The starting design is a 73-residue minibinder that lays its first strand along residues of a strand in its target, the intracellular proteinase inhibitor BsuPI domain-containing protein from Roseisolibacter. Every structure and outcome here is a model's prediction, untested by experiment.

Target: MFACGGPLPHVGGELLATVRPGTPDSAKASSAGATHAPRPHRARGDTLVGAALSVHTEDGVEFALAVENPGKHRVELSFPDGRTKEFVVYDAAGHEVWRWSRGRLFTQNMQTKMLASGDSVVYAERWAAPAPGRYTVVAQLRSANYPIVKQSAFVVPATPATGAVAQLAAH

Starting design: LPFDEGSTVTATYEKYDEDTGRTYTYKFKVLVVDASSRTTILKLIDDDDDDEEERLYEVEWDDDGNNARIKEV

Structure prediction before any mutation:
């Protein structure tokens, strides 16, 4: 009987057994909005990578961090591990209410992503079934050589769609 | 997928706390890889106990194979 209380949290216990059979088919990222390049930061000589954060609230909330290489030379994004991006949402009181990385495993392998001149890549994730309210998302590219932090305020409406207005007008 | 059956992998787990997330590092033996569903069966490796209870996790990987959601056993 050689049970050893290692430093493991309850990863294999209660937390892992609580997977609900919700709607798991949100594996699709759609770029619903037109975007223009964000304002580049002039302070650094290697600021040739542009970034834009967009937030779409039509079906849950989709966060998209677009990273582009507007320069003439290729760029190699380097990442120390599999946690290449992060999205954290805070409510109006400043409390963290959602984090994309929660409850996920990440590889420890170094990652790279090549961006040719004029190319872009989008890091997108979805917050399903948020409560109505006002929020701020902080999005990160966790690159070792091109770290990016963007934030955006957004509103989750109390009622996504209602036909009652049209019926009232027809009266 | 990034893993071969029979290999050993190291992965970190992000657990949300009220103030800050905590990151835990685990080693796993890769038992089964199903590339069509992007799933893997991992056996938790515990250096201090050789004939312990088996801790198995079914995980579903993202498109790049760098992160996974743990599925219910």
């Amino acid at each position: 009987m050689f049970a050893c209380g290692g430093p493991l949290p309850h990863v294999g216990g209660e937390l892992l057994a609580t997977v609900r059979p919700g709607t798991p088919d949100s594996a699709k990222a759609s770029s619903a909005g037109a975007t223009h390049a964000p304002r580049p930061h002039r302070a650094r000589g290697d600021t040739l990578v542009g970034a834009a954060l967009s937030v779409h609230t039509e079906d849950g909330v989709e966060f998209a961090l677009a990273v582009e290489n507007p320069g003439k030379h290729r760029v190699e994004l380097s990442f120390p591990d599999g946690r290449t991006k992060e999205f954290v949402v805070y409510d109006a009181a400043g409390h963290e209410v959602w984090r994309w990385s929660r409850g996920r495993l990440f590889t420890q392998n170094m990652q790279t992503k090549m961006l040719a001149s004029g190319d872009s890549v989008v890091y997108a994730e979805r917050w399903a079934a948020p409560a109505p309210g006002r929020y701020t998302v902080v999005a990160q590219l966790r690159s070792a050589n091109y770290p990016i932090v963007k934030q955006s305020a957004f509103v989750v409406p109390a009622t996504p769609a209602t036909g009652a207005v049209a019926q009232l007008a027809a009266h | 997928l990034p893993f071969d059956e029979g290999s050993t992998v190291t992965a970190t787990y992000e657990k949300y706390d009220e103030d800050t997330g905590r990151t835990y590092t685990y080693k796993f033996k890769v038992l089964v890889v199903d590339a069509s569903s992007r799933t893997t069966i991992l056996k938790l490796i515990d250096d201090d106990d050789d004939d312990e209870e088996e801790r198995l996790y079914e995980v579903e990987w993202d498109d790049d194979g760098n992160n996974a959601r743990i599925k219910e056993v």

Binder T12 and E14 form backbone hydrogen bonds with target G103, R104 and F106, while binder N66 and A68 do so with T107 and L105. Binder A11, Y13, F28 and I70 gather around target L105. Below, mutated positions are the binder's, and the residues they touch are the target's.

What does T12V/Y13F/Y16R/K71F do? T12 hydrogen-bonds to F106 and Q108, Y13 lies against G103 to L105, Y16 touches E96 and R102, and K71 has no steady partner.

Result: The mutant ranks far lower, with no reliable placement on the target. Losing hydroxyl groups may matter, but no single mutation can be blamed.

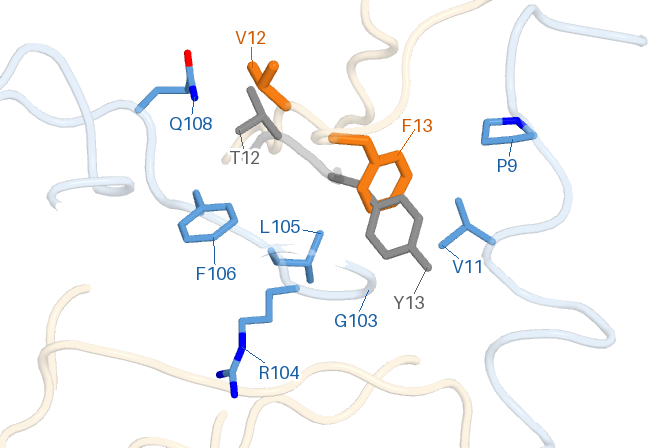
T12V and Y13F overlaid on the earlier pose near G103 to F106, with old side chains gray, new ones orange and target residues blue. Here and below, any dashes link polar atoms that lie close in one sampled model; some don't hold up in repeat predictions, and the text doesn't count them.

What about R55T, at a loop residue with no lasting target contact?

Result: It ranks lower. T55 finds no partner either, but the binder shifts and its A11 leaves L105, suggesting an indirect effect.

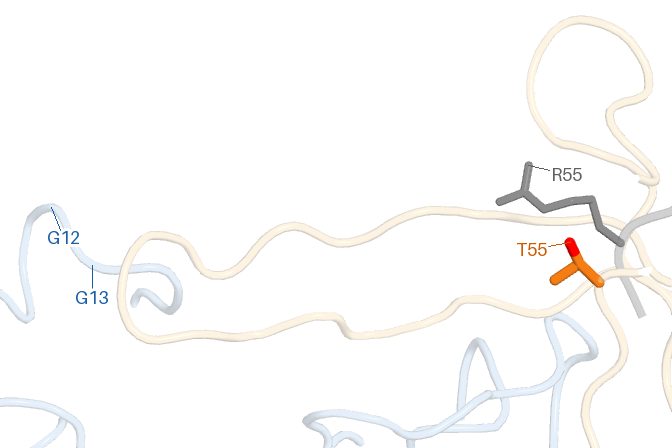
R55T with target G12 and G13.

How does A11S/D48E/A68L fare? A11 rests on L105, A68 pairs with that residue's backbone, and D48 is out of contact.

Result: The modelled interface deteriorates sharply, leaving no dependable pose. A polar serine or a bulky leucine may fit poorly beside L105.

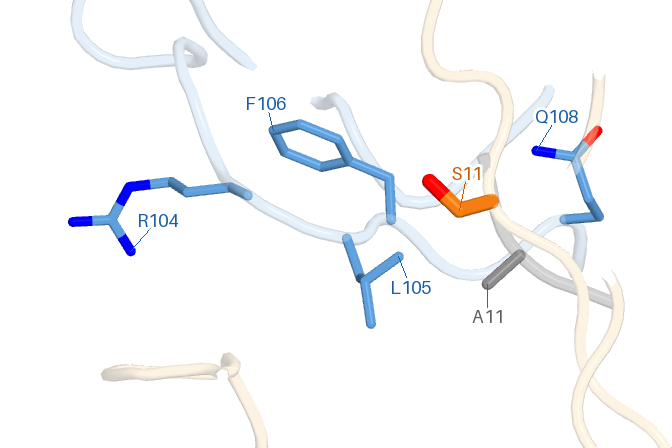
A11S overlaid on the earlier pose beside R104 to F106 and Q108.

Is T12I a gain or a loss? The threonine pairs with the backbone of F106 and hydrogen-bonds to Q108.

Result: The mutant ranks higher and becomes the best design so far. I12 keeps the backbone bond and packs against D81, R83 and Q108, while binder E14 gains a salt bridge to R142. Broader packing probably outweighs the lost hydroxyl.

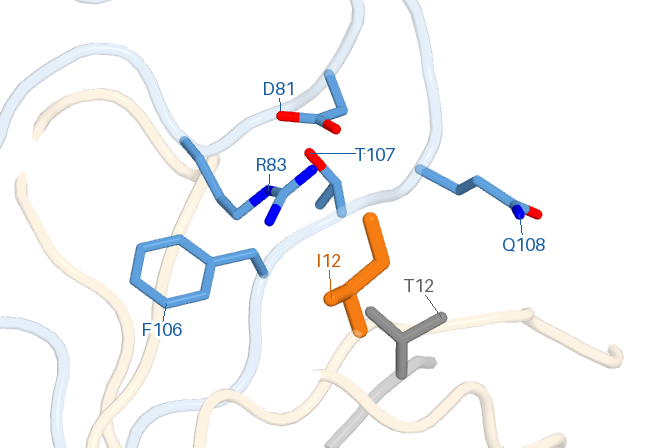
T12I among D81, R83 and F106 to Q108.

What follows from A11I/Y26M/E52V/Y57E? A11 touches L105, both tyrosines touch L8, and E52 has no steady contact.

Result: The modelled interface deteriorates. I11 still meets L105, but neither M26 nor E57 reaches L8, and binder Y13 loses it too. Uncovering that leucine is a plausible cost.

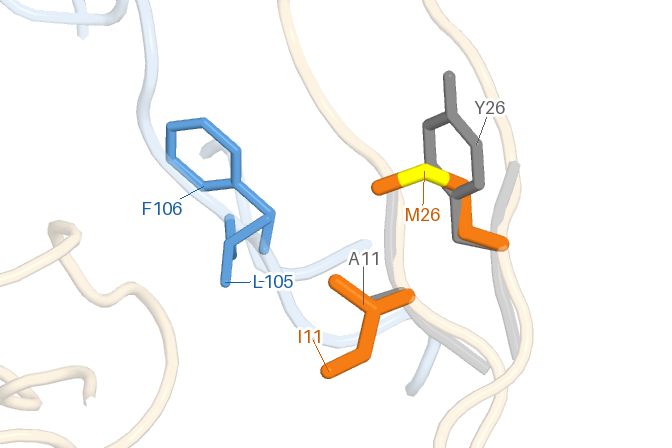
Y26M and A11I near L105 and F106, with the old binder overlaid on the new pose.

Where does A11L/I12T/E14V/I70V lead? A11 and I70 contact L105, I12 lies against D81, R83 and Q108, and E14 forms salt bridges with R83 and R142 but sits near the like-charged E86.

Result: It ranks higher, and all four mutations carry forward. L11 spans L105 to T107, T12 regains its bond to Q108, and V70 meets P9. V14 keeps the backbone pairing and packs on S101, R102 and F106. Added nonpolar contact and relief from E86 may together outweigh the salt bridges.

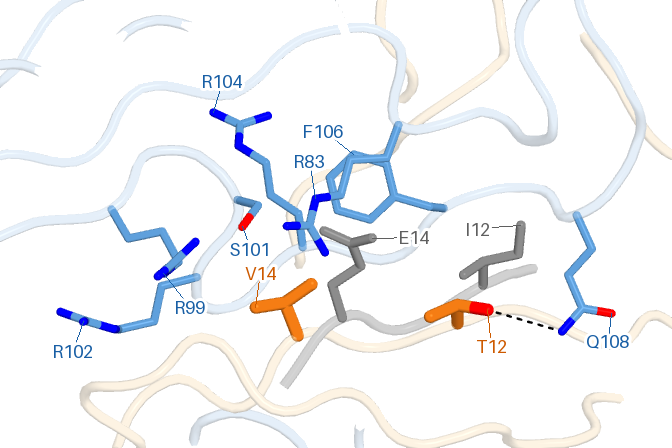
E14V and I12T with R83, S101, R102, F106 and Q108.

What happens with Y13L/R22Y/Y57F/A68V? Y13 hydrogen-bonds to the P7 backbone and nestles among P7 to P9, L15 and G103 to L105. R22 grazes P24, Y57 touches L8, and A68 pairs with L105.

Result: This mutant ranks far lower and binds in a different modelled pose. L13 now lies along L105 to T107, and V68 lacks the backbone bond to L105. The strand pairing appears to have slipped.

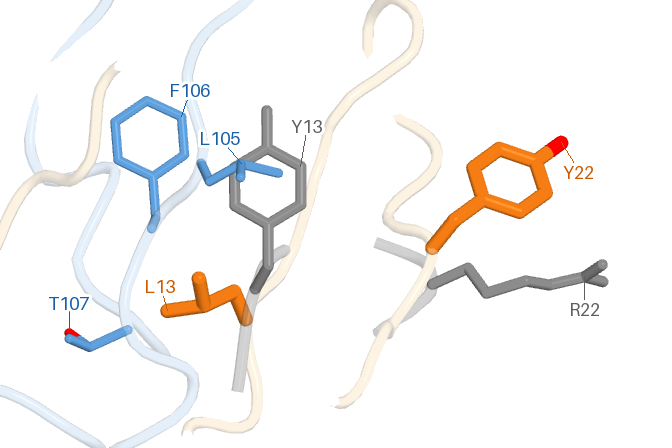
Y13L and R22Y with L105 to T107, the old binder overlaid on the new pose.

And Y13F/V14R/V70L? Y13 holds the same contacts, V14 lies on S101, R102 and F106, and V70 touches P9.

Result: The ranking falls steeply, and no trustworthy pose emerges. Phenylalanine cannot make the hydroxyl bond to P7, and R14 would bring positive charge to an arginine-rich surface. Either could contribute.

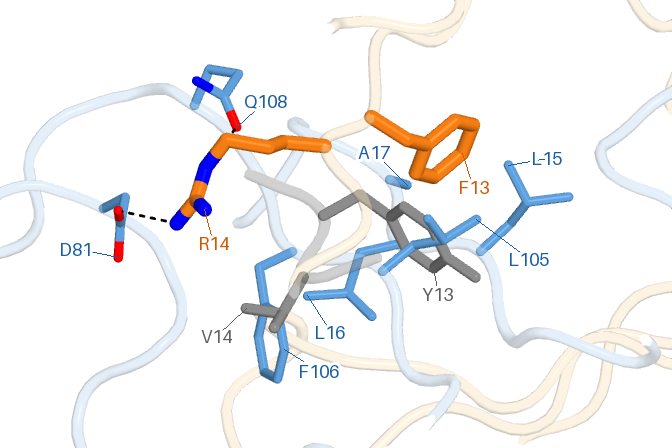
Y13F and V14R with L15 to A17, D81, L105 and F106.

How about F3S/T10P/D34E/D49N? F3 rests on T107 and T10 on Q108, while neither aspartate has a steady partner.

Result: The modelled interface improves, making this the best design so far. S3 leaves T107, but P10 stays against Q108, binder L11 gains a backbone hydrogen bond to Q108, and binder T23 reaches E96 and R99. Proline may steady the strand's start, though it is not tested alone.

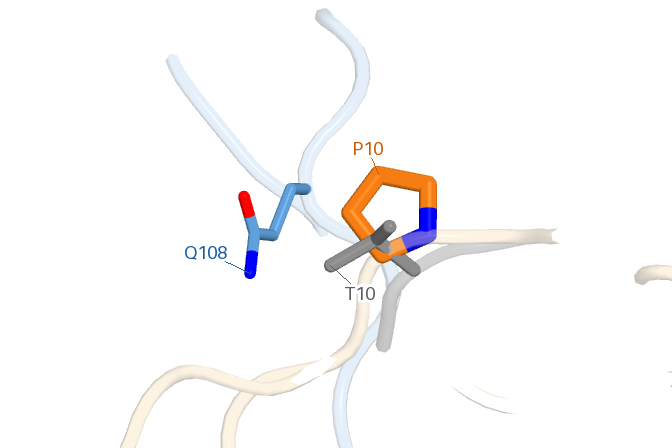
T10P beside Q108.

What comes of Y16P/K27R/N66L? Y16 leans on R102, K27 brushes Q108, and N66 hydrogen-bonds to G82 and T107.

Result: It ranks lower. L66 touches G82 and Q111 but retains only its backbone pairing with T107 as a polar link. Binder V14 loses R102 and binder T23 its bond to E96, perhaps because P16 distorts the strand.

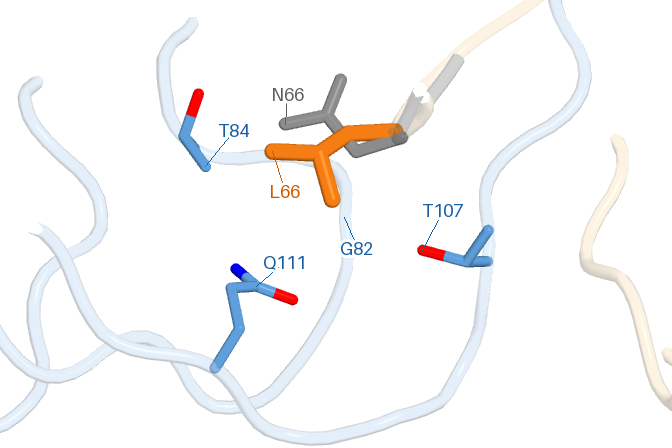
N66L among G82, T84, T107 and Q111.

What does Y26M/K27Q/Y57W/N66D change? Neither tyrosine has a steady contact at this stage, K27 skims Q108, and N66 bonds to G82 and T107.

Result: The modelled interface deteriorates, although W57 reaches L105. D66 keeps the bonds to T107 but loses the one to G82, plausibly because aspartate has no side-chain donor. Whether that explains the decline is unclear.

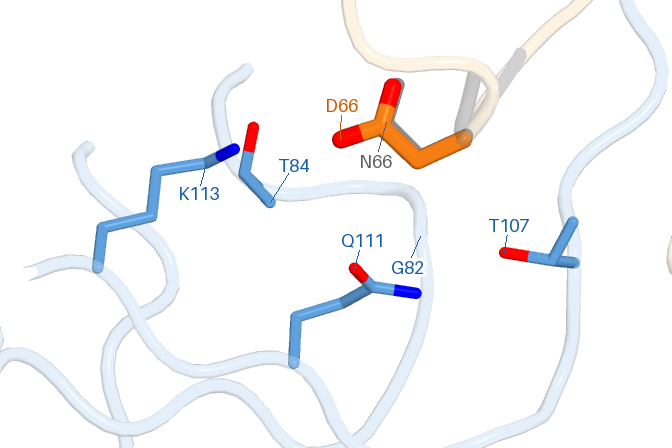
N66D with G82, T84, T107, Q111 and K113.

Does P2V matter? The proline only grazes T107.

Result: The ranking is essentially unchanged, so P2 stays. V2 has no steady partner, and new contacts elsewhere with L8, L15 and L16 bring no net gain.

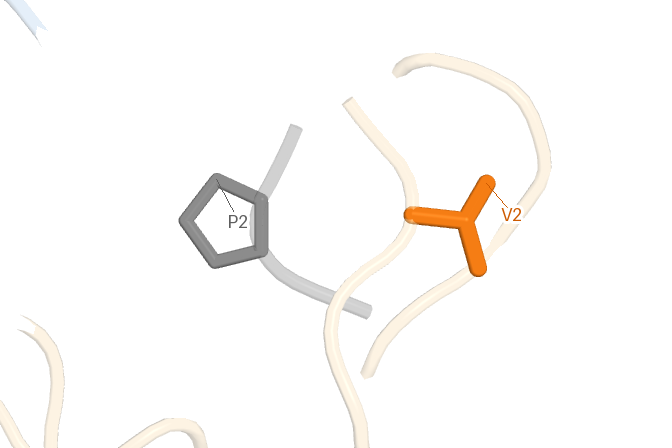
P2V, with the old binder overlaid on the new pose and no target residue close enough to draw.

What is the effect of S3F/S37G/V59A? Neither serine holds a target contact, and V59 packs against L105.

Result: The mutant ranks higher and is carried forward. F3 returns to T107, A59 draws back from L105, and G37 has no partner. Binder R22 meets L15, and binder T23 pairs with the L16 backbone. The restored ring and this second stretch of pairing may both help.

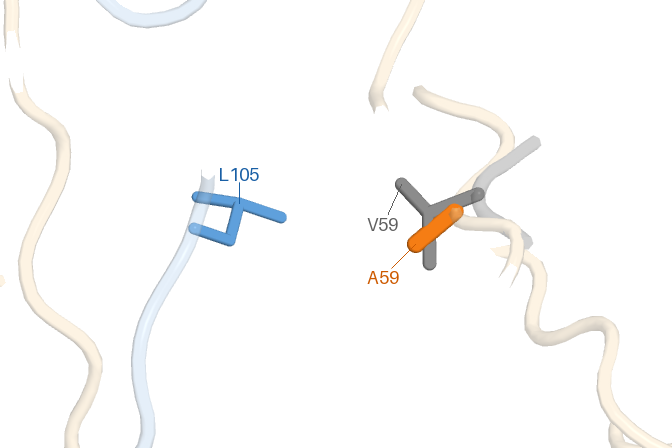
V59A beside L105, with the old binder overlaid on the new pose.

How does T12H/Y13A/L44Y/A59G compare? T12 bonds to F106 and Q108, Y13 covers L8 and G103 to L105, L44 touches L8, and A59 brushes L105.

Result: It ranks much lower. H12 keeps the hydrogen bonds, but A13 makes only glancing contacts, Y44 moves to V19, G59 touches nothing, and binder V14 loses its pairing with G103. Removing the ring at 13 probably leaves a cavity.

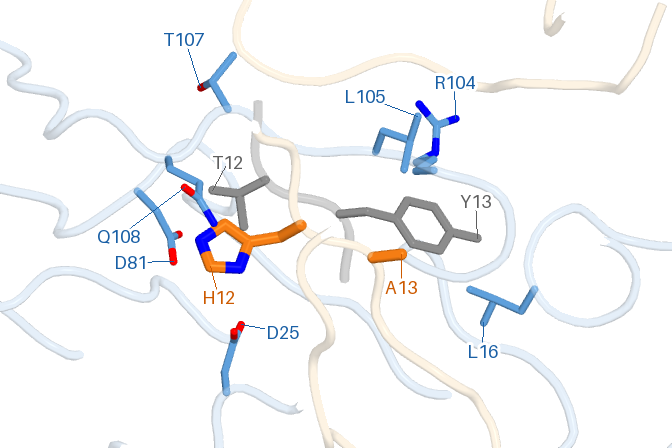
T12H and Y13A near L16, D81, R104, L105 and Q108, with the old binder overlaid on the new pose.

What about L42R, where the leucine only just reaches L105?

Result: The modelled interface deteriorates severely. R42 finds no partner, and contacts with Q108, R102 and L15 disappear elsewhere. The leucine likely supports nonpolar packing that a long, charged side chain disrupts.

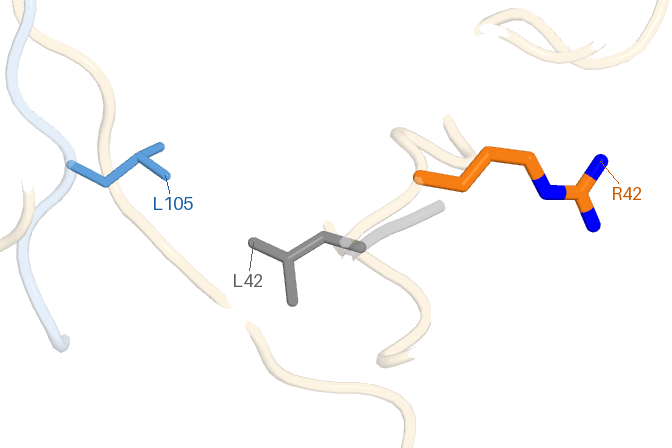
L42R near L105.

What does N66T do? The asparagine rests against G82 and hydrogen-bonds to T107.

Result: It ranks about the same, and N66 stays. T66 keeps the backbone pairing with T107 and touches G82 and Q111, suggesting that asparagine itself is not essential.

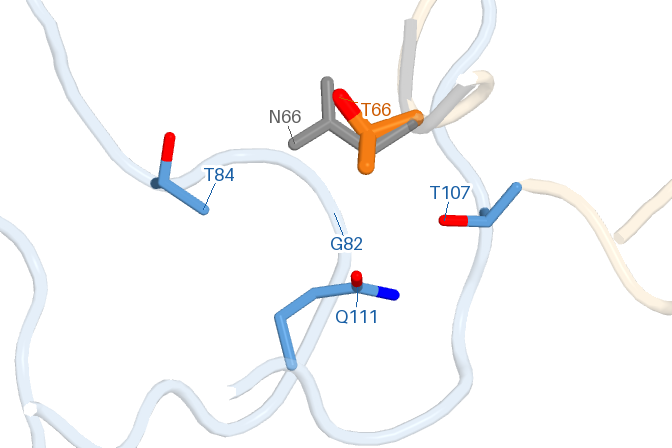
N66T with G82, T84, T107 and Q111.

The best design overall is the one reached with S3F/S37G/V59A. It ranks far higher than the start, has a confidently predicted interface, and carries the net mutations T10P/A11L/E14V/D34E/S37G/D49N/V59A/I70V.

Final design: LPFDEGSTVPLTYVKYDEDTGRTYTYKFKVLVVEASGRTTILKLIDDDNDDEEERLYEAEWDDDGNNARVKEV

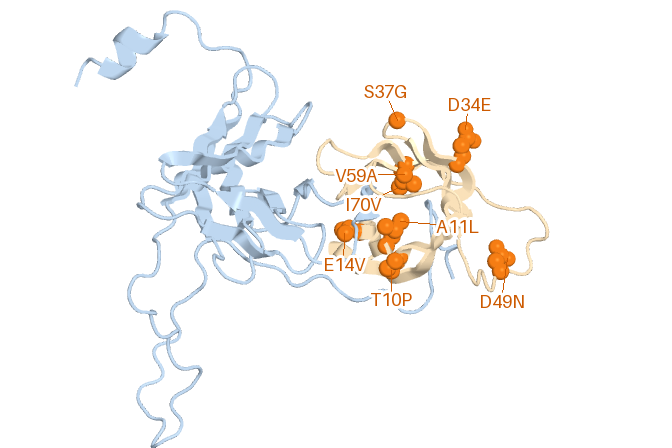
The final complex, with the target pale blue, the binder pale orange and side chains that differ from the start as orange spheres.

What, then, does this target want? The predictions favor backbone pairing along target G103 to Q108, through binder positions 11, 12, 14, 66 and 68. They also favor a nonpolar cradle for target L105, built from binder L11, Y13, F28 and V70, with L42 nearby. In the best design, binder T23 and T25 add pairing with target L16 and E14, and binder L44 and Y57 cover target L8.

The favored side chains are proline at binder position 10, leucine at 11, tyrosine at 13 and valine at 14, although their individual shares are unresolved. Position 12 accepts threonine or isoleucine, and 66 accepts asparagine or threonine. The predictions argue against arginine at 42 and threonine in place of R55, each tested alone. They also caution against replacing Y13 or enlarging A68, since every mutant that does so ranks far lower, though always with other mutations present.